Researcher: The target is a CpsD/CapB family tyrosine-protein kinase from a Chloroflexota bacterium: MHQVQSVPWHEVIGINGQFGLPTQVLDACRSTSLRIGGPRLTTVGVTSAIRGEGRSMVAQALALIQANDYRRRVVLLELDLENPALAEQLRLAARPGLAELAQGSSAMSEVLQPFGPRLAAITAGASLPAAGAGILEQLRGGVLRAVQQEADVVVMDLPPLITSPYGRQAAQMAEQLVMVIRAGITPLPRVKEAIDSVSPAPAILLNGVHSSLPRWMQTLLSV

The starting binder is a nanobody: DVQLQESGGGSVQAGGSLTLSCTASGLNLIYNLLGWYRQAPGKERELIATINYDGRTNYKDSVQGRFIITRDNTGDNTKSTVTLQMNRLKPEDTAVYYCNTKPGLWSGDTWGQGTRVTVSS

This is the structural model for those sequences.
Amino acid sequence: MHQVQSVPWHEVIGINGQFGLPTQVLDACRSTSLRIGGPRLTTVGVTSAIRGEGRSMVAQALALIQANDYRRRVVLLELDLENPALAEQLRLAARPGLAELAQGSSAMSEVLQPFGPRLAAITAGASLPAAGAGILEQLRGGVLRAVQQEADVVVMDLPPLITSPYGRQAAQMAEQLVMVIRAGITPLPRVKEAIDSVSPAPAILLNGVHSSLPRWMQTLLSV
Amino acid sequence: DVQLQESGGGSVQAGGSLTLSCTASGLNLIYNLLGWYRQAPGKERELIATINYDGRTNYKDSVQGRFIITRDNTGDNTKSTVTLQMNRLKPEDTAVYYCNTKPGLWSGDTWGQGTRVTVSS
Repeated sequence: MHQVQSVPWHEVIGINGQFGLPTQVLDACRSTSLRIGGPRLTTVGVTSAIRGEGRSMVAQALALIQANDYRRRVVLLELDLENPALAEQLRLAARPGLAELAQGSSAMSEVLQPFGPRLAAITAGASLPAAGAGILEQLRGGVLRAVQQEADVVVMDLPPLITSPYGRQAAQMAEQLVMVIRAGITPLPRVKEAIDSVSPAPAILLNGVHSSLPRWMQTLLSV
Repeated sequence: DVQLQESGGGSVQAGGSLTLSCTASGLNLIYNLLGWYRQAPGKERELIATINYDGRTNYKDSVQGRFIITRDNTGDNTKSTVTLQMNRLKPEDTAVYYCNTKPGLWSGDTWGQGTRVTVSS
């Protein structure tokens, strides 16, 4: 049986180095980063089939790898407008963010929040469910391009593909997709539905939930 | 990217008024915070007022109530005119005034060439 490396998604790297992502998370995401373009990556979306899979932790880890290992300027963009979490996780202001940028009520310099060397985030901002379609239209119509001009790479923390009305539309904006799956937890029909809903197929990152896998198993499965 | 050109500086007696103007042009200015800085002789440049695309303003305390920043944008978002109305001028307002935008975090600020304001007692 081929088991998947567990990533302890509960740990979060903080600003100024007071908190950190586990080494195992970073190592798995280094392998994934190489597979999806490495230093040539310009936009990557991190998604899942359903909620609770570890998307935000993986998005943060990929951002850190691009900034630290490839020394690139990274913007981490929160697109989970229904359940935003990055402000709390990174100890940033929740507003202004993407919603305010899209409306013209805040400028780019006001929404970009540094959280580490070569690392900045744009939070979701005021997350109203009815505003999501309009924000996606503005992102497609020019906001994403403006964000891309600020950084070498944009990492998008996307909503889930199946359980969010915005998931598939948001995923279309990314050059590359990473899909996070909780190994042994996420129902396989939901995984298949999510993979089938996007083209080309996403890079898969399997997330274990209850214990560290042995190192030999983590190495075998992380690619 | 963004180009800035100031005008309107000059000399005025204390208590007088002047209006500075800055023309900004770019691909899409909706994302740009525009503002005015000033630099008095022997001092560092200081921010005095900002205005975003939808008209929201911020002022340094020393100019609040005397200076009014406004912004007029074209419908295609490629040009803005930013105006600084300076009233009840004091000799301490003597400086070179600069129009500014900060495009983001890691790009350097864009500055106009500056326009001199002299307020005589």

How does it sit on the target?

Modeller: Every structure and binding outcome here is a prediction from a modelled interface, not a measurement. Numbering is sequential along each chain, with no antibody scheme.

In the binder's CDR1, Y31 lies against target L101, V143 and A146 and hydrogen-bonds to the backbones of V143 and M108. CDR2 meets the target's G104 to S106 loop, and binder R56 forms a salt bridge with target E110. In CDR3, L105 rests on target L112 and P114, while W106 nestles among target R73, V75, R118, L119, A120, E150 and A151.

Researcher: Does binding rise after Y31G/D54Y?

Modeller: No, predicted binding falls sharply, and the variant cannot be placed reliably. Glycine removes the ring that lies against target L101, V143 and A146, while tyrosine adds bulk beside target G104 and S105. Either change could be responsible.

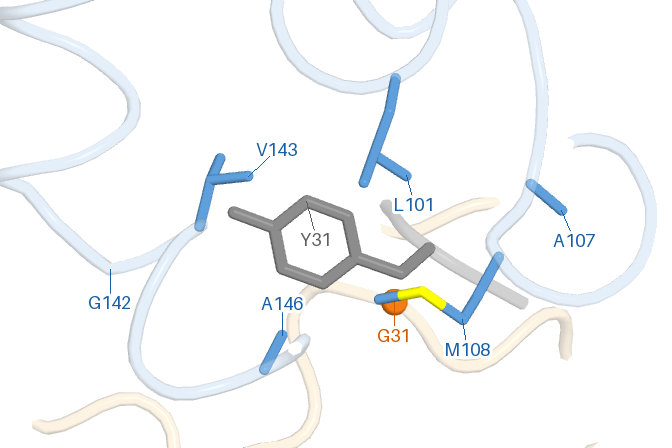
Binder Y31G near target L101, V143 and A146, with the old side chain gray, the new residue orange and target residues blue. Dashes in these pictures mark polar contacts in a single prediction; a bond that most other predictions lack is treated as absent in the text.

Researcher: Should L33A/G104V be considered a downgrade from the starting design?

Modeller: Yes, a predicted downgrade. Binder L33 rests on target E110, whereas alanine only grazes target A107. Valine at binder 104 makes fuller contact with target M108, S109 and E150, but may cost the loop a shape that glycine allows.

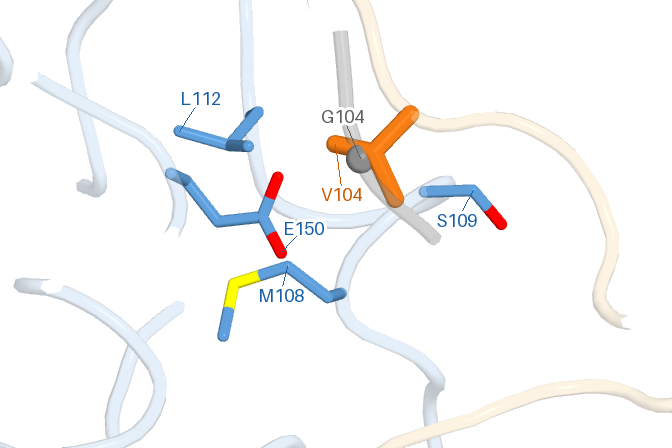
Binder G104V beside target M108, S109, L112 and E150.

Researcher: I only have budget for variants that improve binding. Does L33W/S107V qualify?

Modeller: It doesn't; predicted binding drops steeply, with no dependable pose. Tryptophan may be too large for leucine's place against target E110, and valine removes a hydroxyl near target E150.

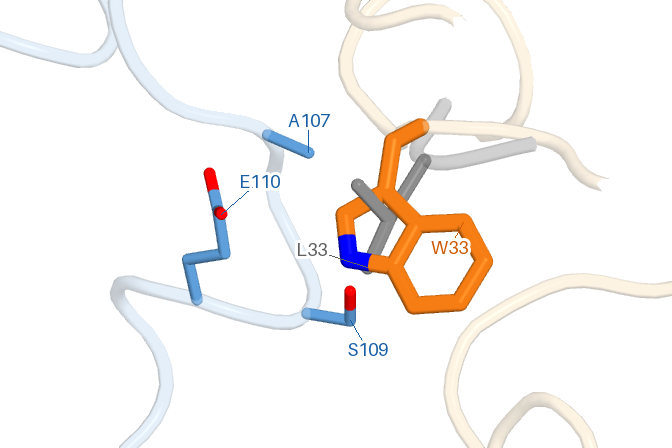
Binder L33W beside target A107, S109 and E110.

Researcher: How does N28M/T57A affect the favorability of binding?

Modeller: It is predicted to go up, making this the best design so far. Binder N28 has no lasting contact, but methionine reaches target R145 and A146, where its flexible, nonpolar chain plausibly suits the helix surface. Position 57 stays off the target, though CDR2 adjusts and binder Y53 now leans on target G104. Both changes carry forward.

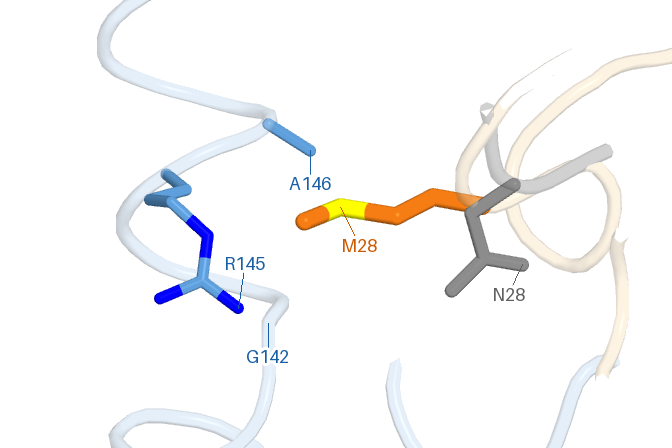
Binder N28M beside target G142, R145 and A146.

Researcher: Would M28V/D54L be preferred over the best design so far?

Modeller: No, the reference is predicted to bind better. The shorter valine keeps target A146 but loses R145. Leucine at 54 still touches target G104 and S105, but the backbone hydrogen bond to G104 disappears, as does binder I30's contact there.

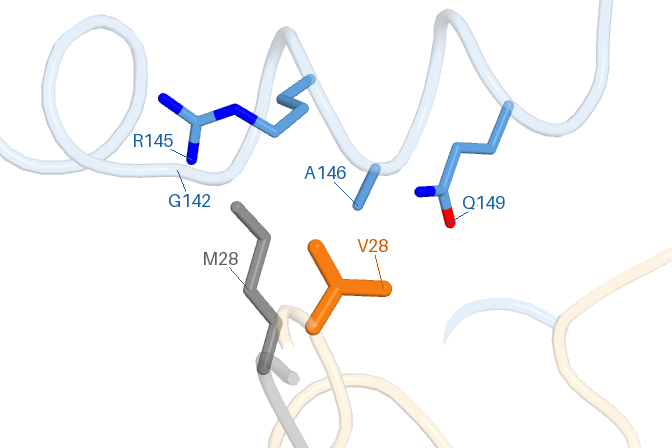
Binder M28V beside target R145, A146 and Q149.

Researcher: Briefly: M28D/Y31F and binding?

Modeller: Predicted to impair it. Aspartate gives up methionine's contacts and forms no steady pair with target R145. Phenylalanine keeps the ring contacts at 31 but lacks the hydroxyl that bonds to the backbone of target V143. Both losses may matter.

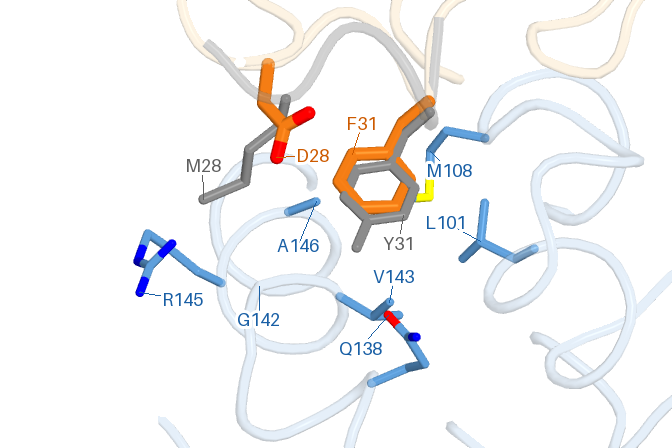
Binder Y31F and M28D near target L101, V143, R145 and A146.

Researcher: Does binding rise after Y31F/G104Y?

Modeller: No, predicted binding falls a long way, and the pose becomes uncertain. Besides removing the Y31 hydroxyl, this puts a large ring at binder G104, whose backbone bonds to target E150. Since the previous trial keeps its pose with F31, crowding at 104 is the likelier disruption.

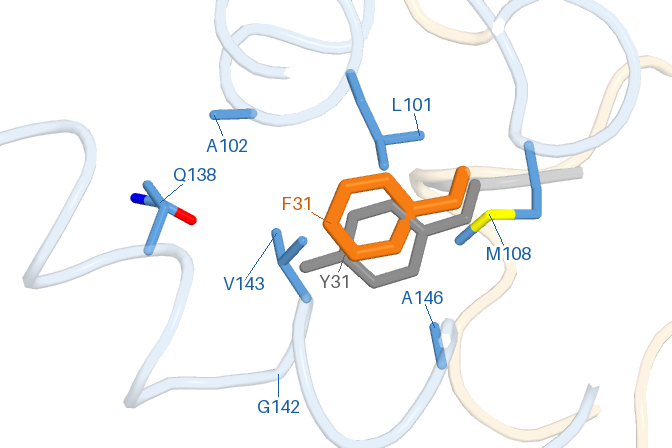
Binder Y31F, laid onto the earlier design's pose, near target L101, M108, V143 and A146.

Researcher: Is L34M/G108P a downgrade from the best design so far?

Modeller: No, a predicted upgrade, and both changes carry forward. Neither position holds a target contact before or after, so direct contacts don't explain it. Proline may steady CDR3, where neighboring binder S107 gains a backbone hydrogen bond to target E150, but M34 could also contribute.

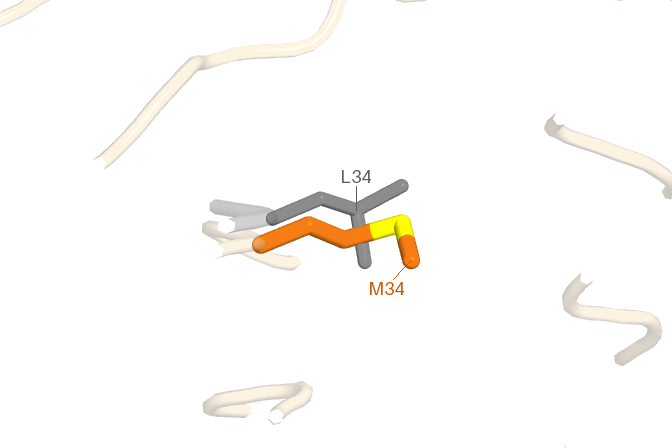
Binder L34M, with no target residue close enough to be drawn.

Researcher: Does Y31N/D54G earn a place in a budget reserved for improvements?

Modeller: It doesn't; computed binding goes far down. Asparagine bonds to the backbone of target L101 and stays against M108, but loses tyrosine's contacts with G142, V143 and A146. Glycine at 54 keeps its backbone bond to target G104 but no longer fits snugly against that loop. Hydrogen bonds apparently cannot make up for the lost surface.

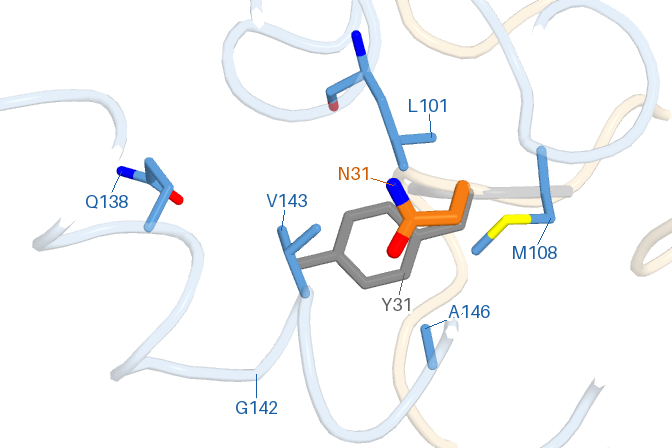
Binder Y31N near target L101, M108, V143 and A146.

Researcher: What does P103R/L105I do to the favorability of binding?

Modeller: It is essentially unaffected in the prediction, so neither change is kept. Isoleucine preserves leucine's nonpolar contacts with target L112 and P114 and its backbone bond to E150. Arginine at 103, like proline, only brushes the target.

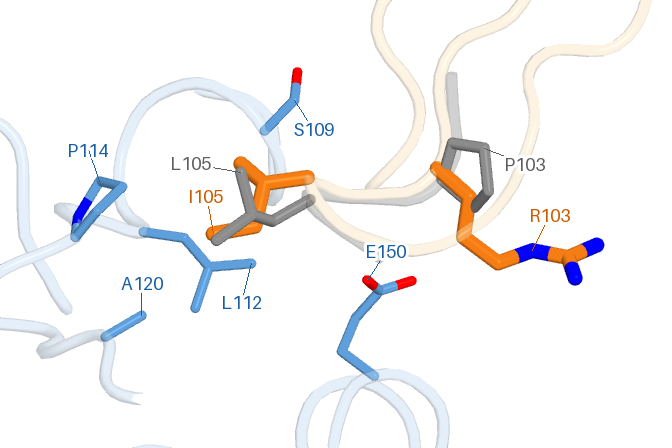
Binder L105I and P103R near target S109, L112, P114 and E150.

Researcher: Would R56V/P103S be preferred for engaging the target?

Modeller: No, the best design so far is expected to bind better. Valine loses arginine's salt bridge to target E110 and its bond to the backbone of target S105. Serine at 103 makes little contact, but binder W106 and S107 lose hydrogen bonds to target E150, so either loop could account for the decline.

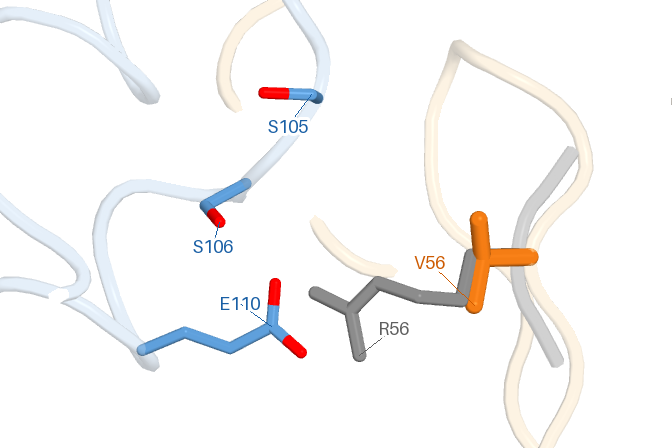
Binder R56V beside target S105, S106 and E110.

Researcher: In short: N52P/D54N and binding?

Modeller: Predicted to improve it, and both changes are kept. Proline trades a hydrogen bond to target S105 for close contact with S105 and S106. Asparagine at 54 retains the backbone bond to target G104 and adds a bond to the backbone of Q103, plausibly because its amide can donate where aspartate cannot. Together these seem to outweigh binder R56 losing its bond to target S105.

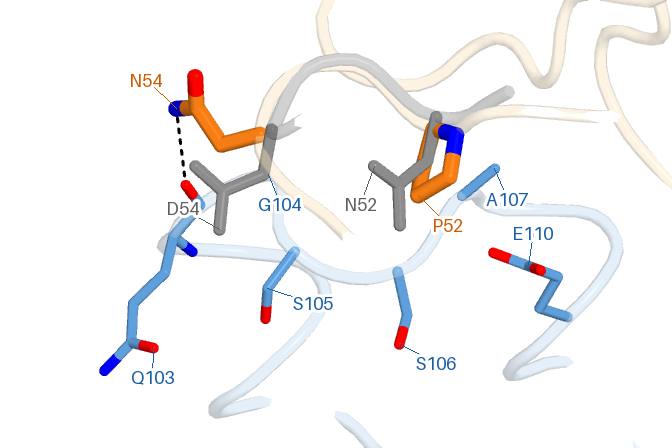
Binder N52P and D54N beside target Q103, G104, S105 and S106.

Researcher: Does binding rise with P103D/S107Y?

Modeller: No, it is predicted to fall. Aspartate puts a negative charge close to target E150, probably repelling it. Tyrosine keeps serine's bond to the backbone of target Q149, but merely rests against E150, where serine makes hydrogen bonds. Binder W106 also loses its backbone bond to that glutamate.

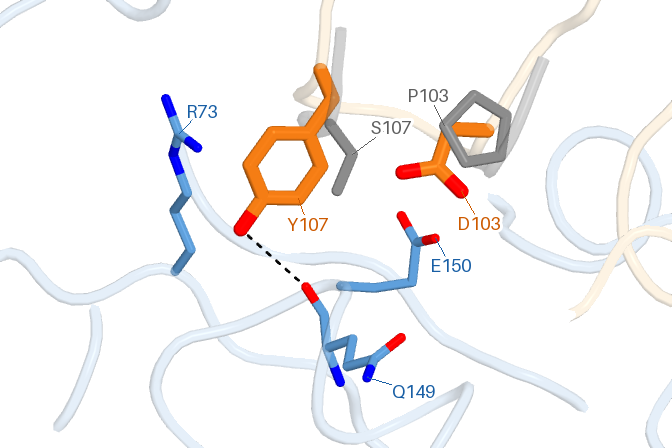
Binder S107Y and P103D near target R73, Q149 and E150.

Researcher: Should we count K102Q/P103K as a downgrade?

Modeller: No, the prediction is essentially a lateral move, and the best design so far stands. Glutamine hydrogen-bonds to target S109, which binder K102 simply lies against. Lysine at 103 only skims the surface, forming no salt bridge with target E150.

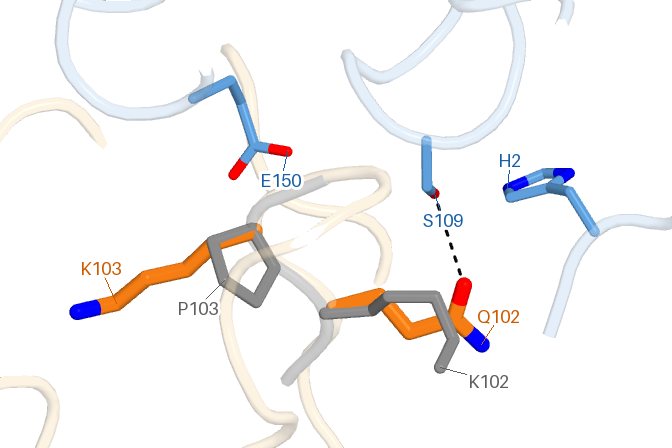
Binder P103K and K102Q near target H2, S109 and E150.

Researcher: If I pay only for better binding, does Y31M/N54S qualify?

Modeller: It doesn't; modelled binding goes down. Methionine still covers target L101, V143 and A146, but loses G142 and the hydrogen bond to V143. Serine bonds to the backbones of target Q103 and G104 without asparagine's close fit against G104. Either loss could contribute.

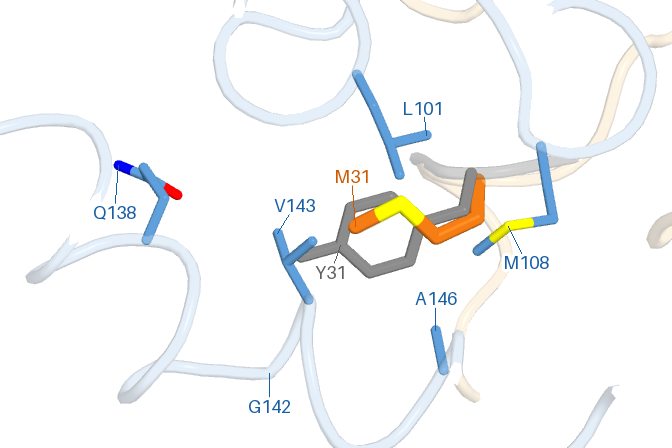
Binder Y31M near target L101, G142, V143 and A146.

Researcher: How is the favorability of binding affected by P103H/S107D?

Modeller: It goes down in the prediction. Histidine remains as peripheral as proline. Aspartate gains a salt bridge with target R73 but gives up serine's bonds to Q149 and E150, and binder W106 loses its contact with target V74 and its bond to E150. The new charge pair seems a poor exchange for that network.

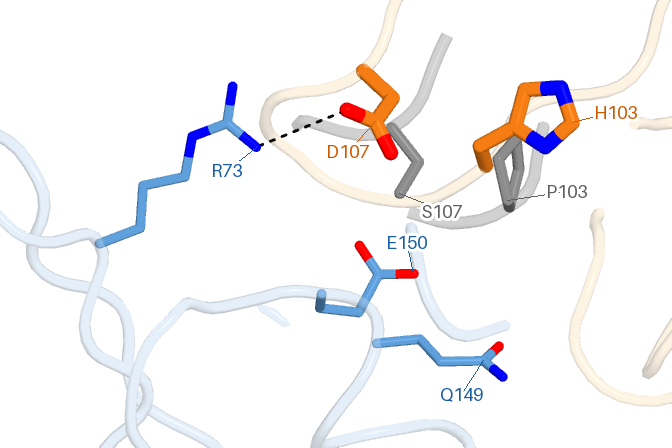
Binder S107D and P103H near target R73, Q149 and E150.

Researcher: Would Y53H/G55M be preferred over the best design so far?

Modeller: No; neither is predicted to bind appreciably better, so the changes are dropped. Histidine still leans on target G104, though without tyrosine's backbone bond. Binder G55 hardly reaches the target loop, and methionine finds no lasting contact there.

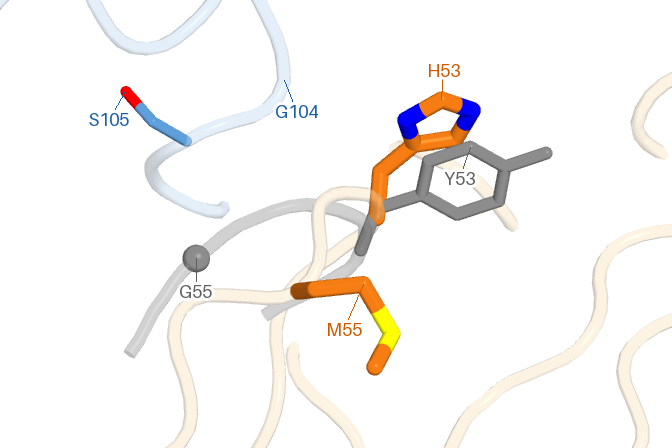
Binder Y53H and G55M beside target G104 and S105.

Researcher: Which design is best overall?

Modeller: The one carrying N28M/L34M/N52P/D54N/T57A/G108P, which has a confidently modelled interface and is predicted to bind far better than the start: DVQLQESGGGSVQAGGSLTLSCTASGLMLIYNLMGWYRQAPGKERELIATIPYNGRANYKDSVQGRFIITRDNTGDNTKSTVTLQMNRLKPEDTAVYYCNTKPGLWSPDTWGQGTRVTVSS

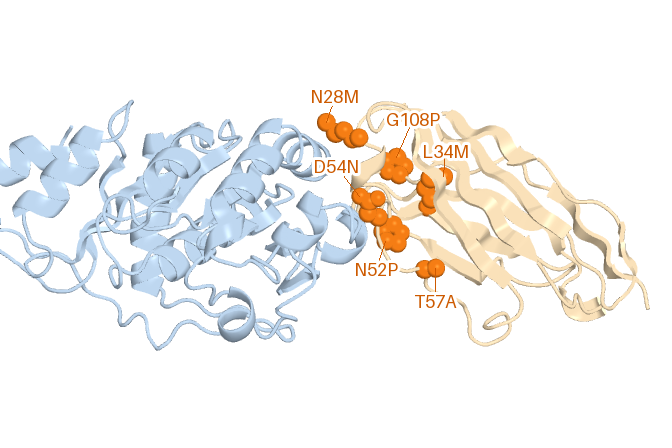
The whole final complex, with the target pale blue, the binder pale orange and side chains that differ from the start as orange spheres.

Researcher: What does this target want from a binder?

Modeller: The changes come in pairs, so preferences at single positions are inferences. The predictions favor tyrosine at binder 31, with its ring against target L101, V143 and A146 and its hydroxyl bonded to the backbone of V143. Every variant replacing it fares worse. Binder W106 appears to be another aromatic anchor, although no trial changes it.

Around these, the predictions favor nonpolar side chains: a long one such as methionine at binder 28 for target R145 and A146, leucine at 33 for target A107 and E110, and leucine or isoleucine at 105 for target L112 and P114.

The target's Q103 to S106 stretch suits binder P52 with N54, while target Q149 and E150 suit a small hydrogen-bonding serine at binder 107. Binder M34 and P108 are favored as a pair, presumably indirectly. Binder R56 is prudent to keep, though its salt bridge is not among the final design's steady contacts.

Binder 53, 55 and 102 tolerate the replacements tried, and 103 accepts arginine or lysine. The predictions argue against enlarging binder G104, placing alanine or tryptophan at 33, shortening 28, bringing a negative charge near target E150, or trading away CDR3's hydrogen bonds to that glutamate.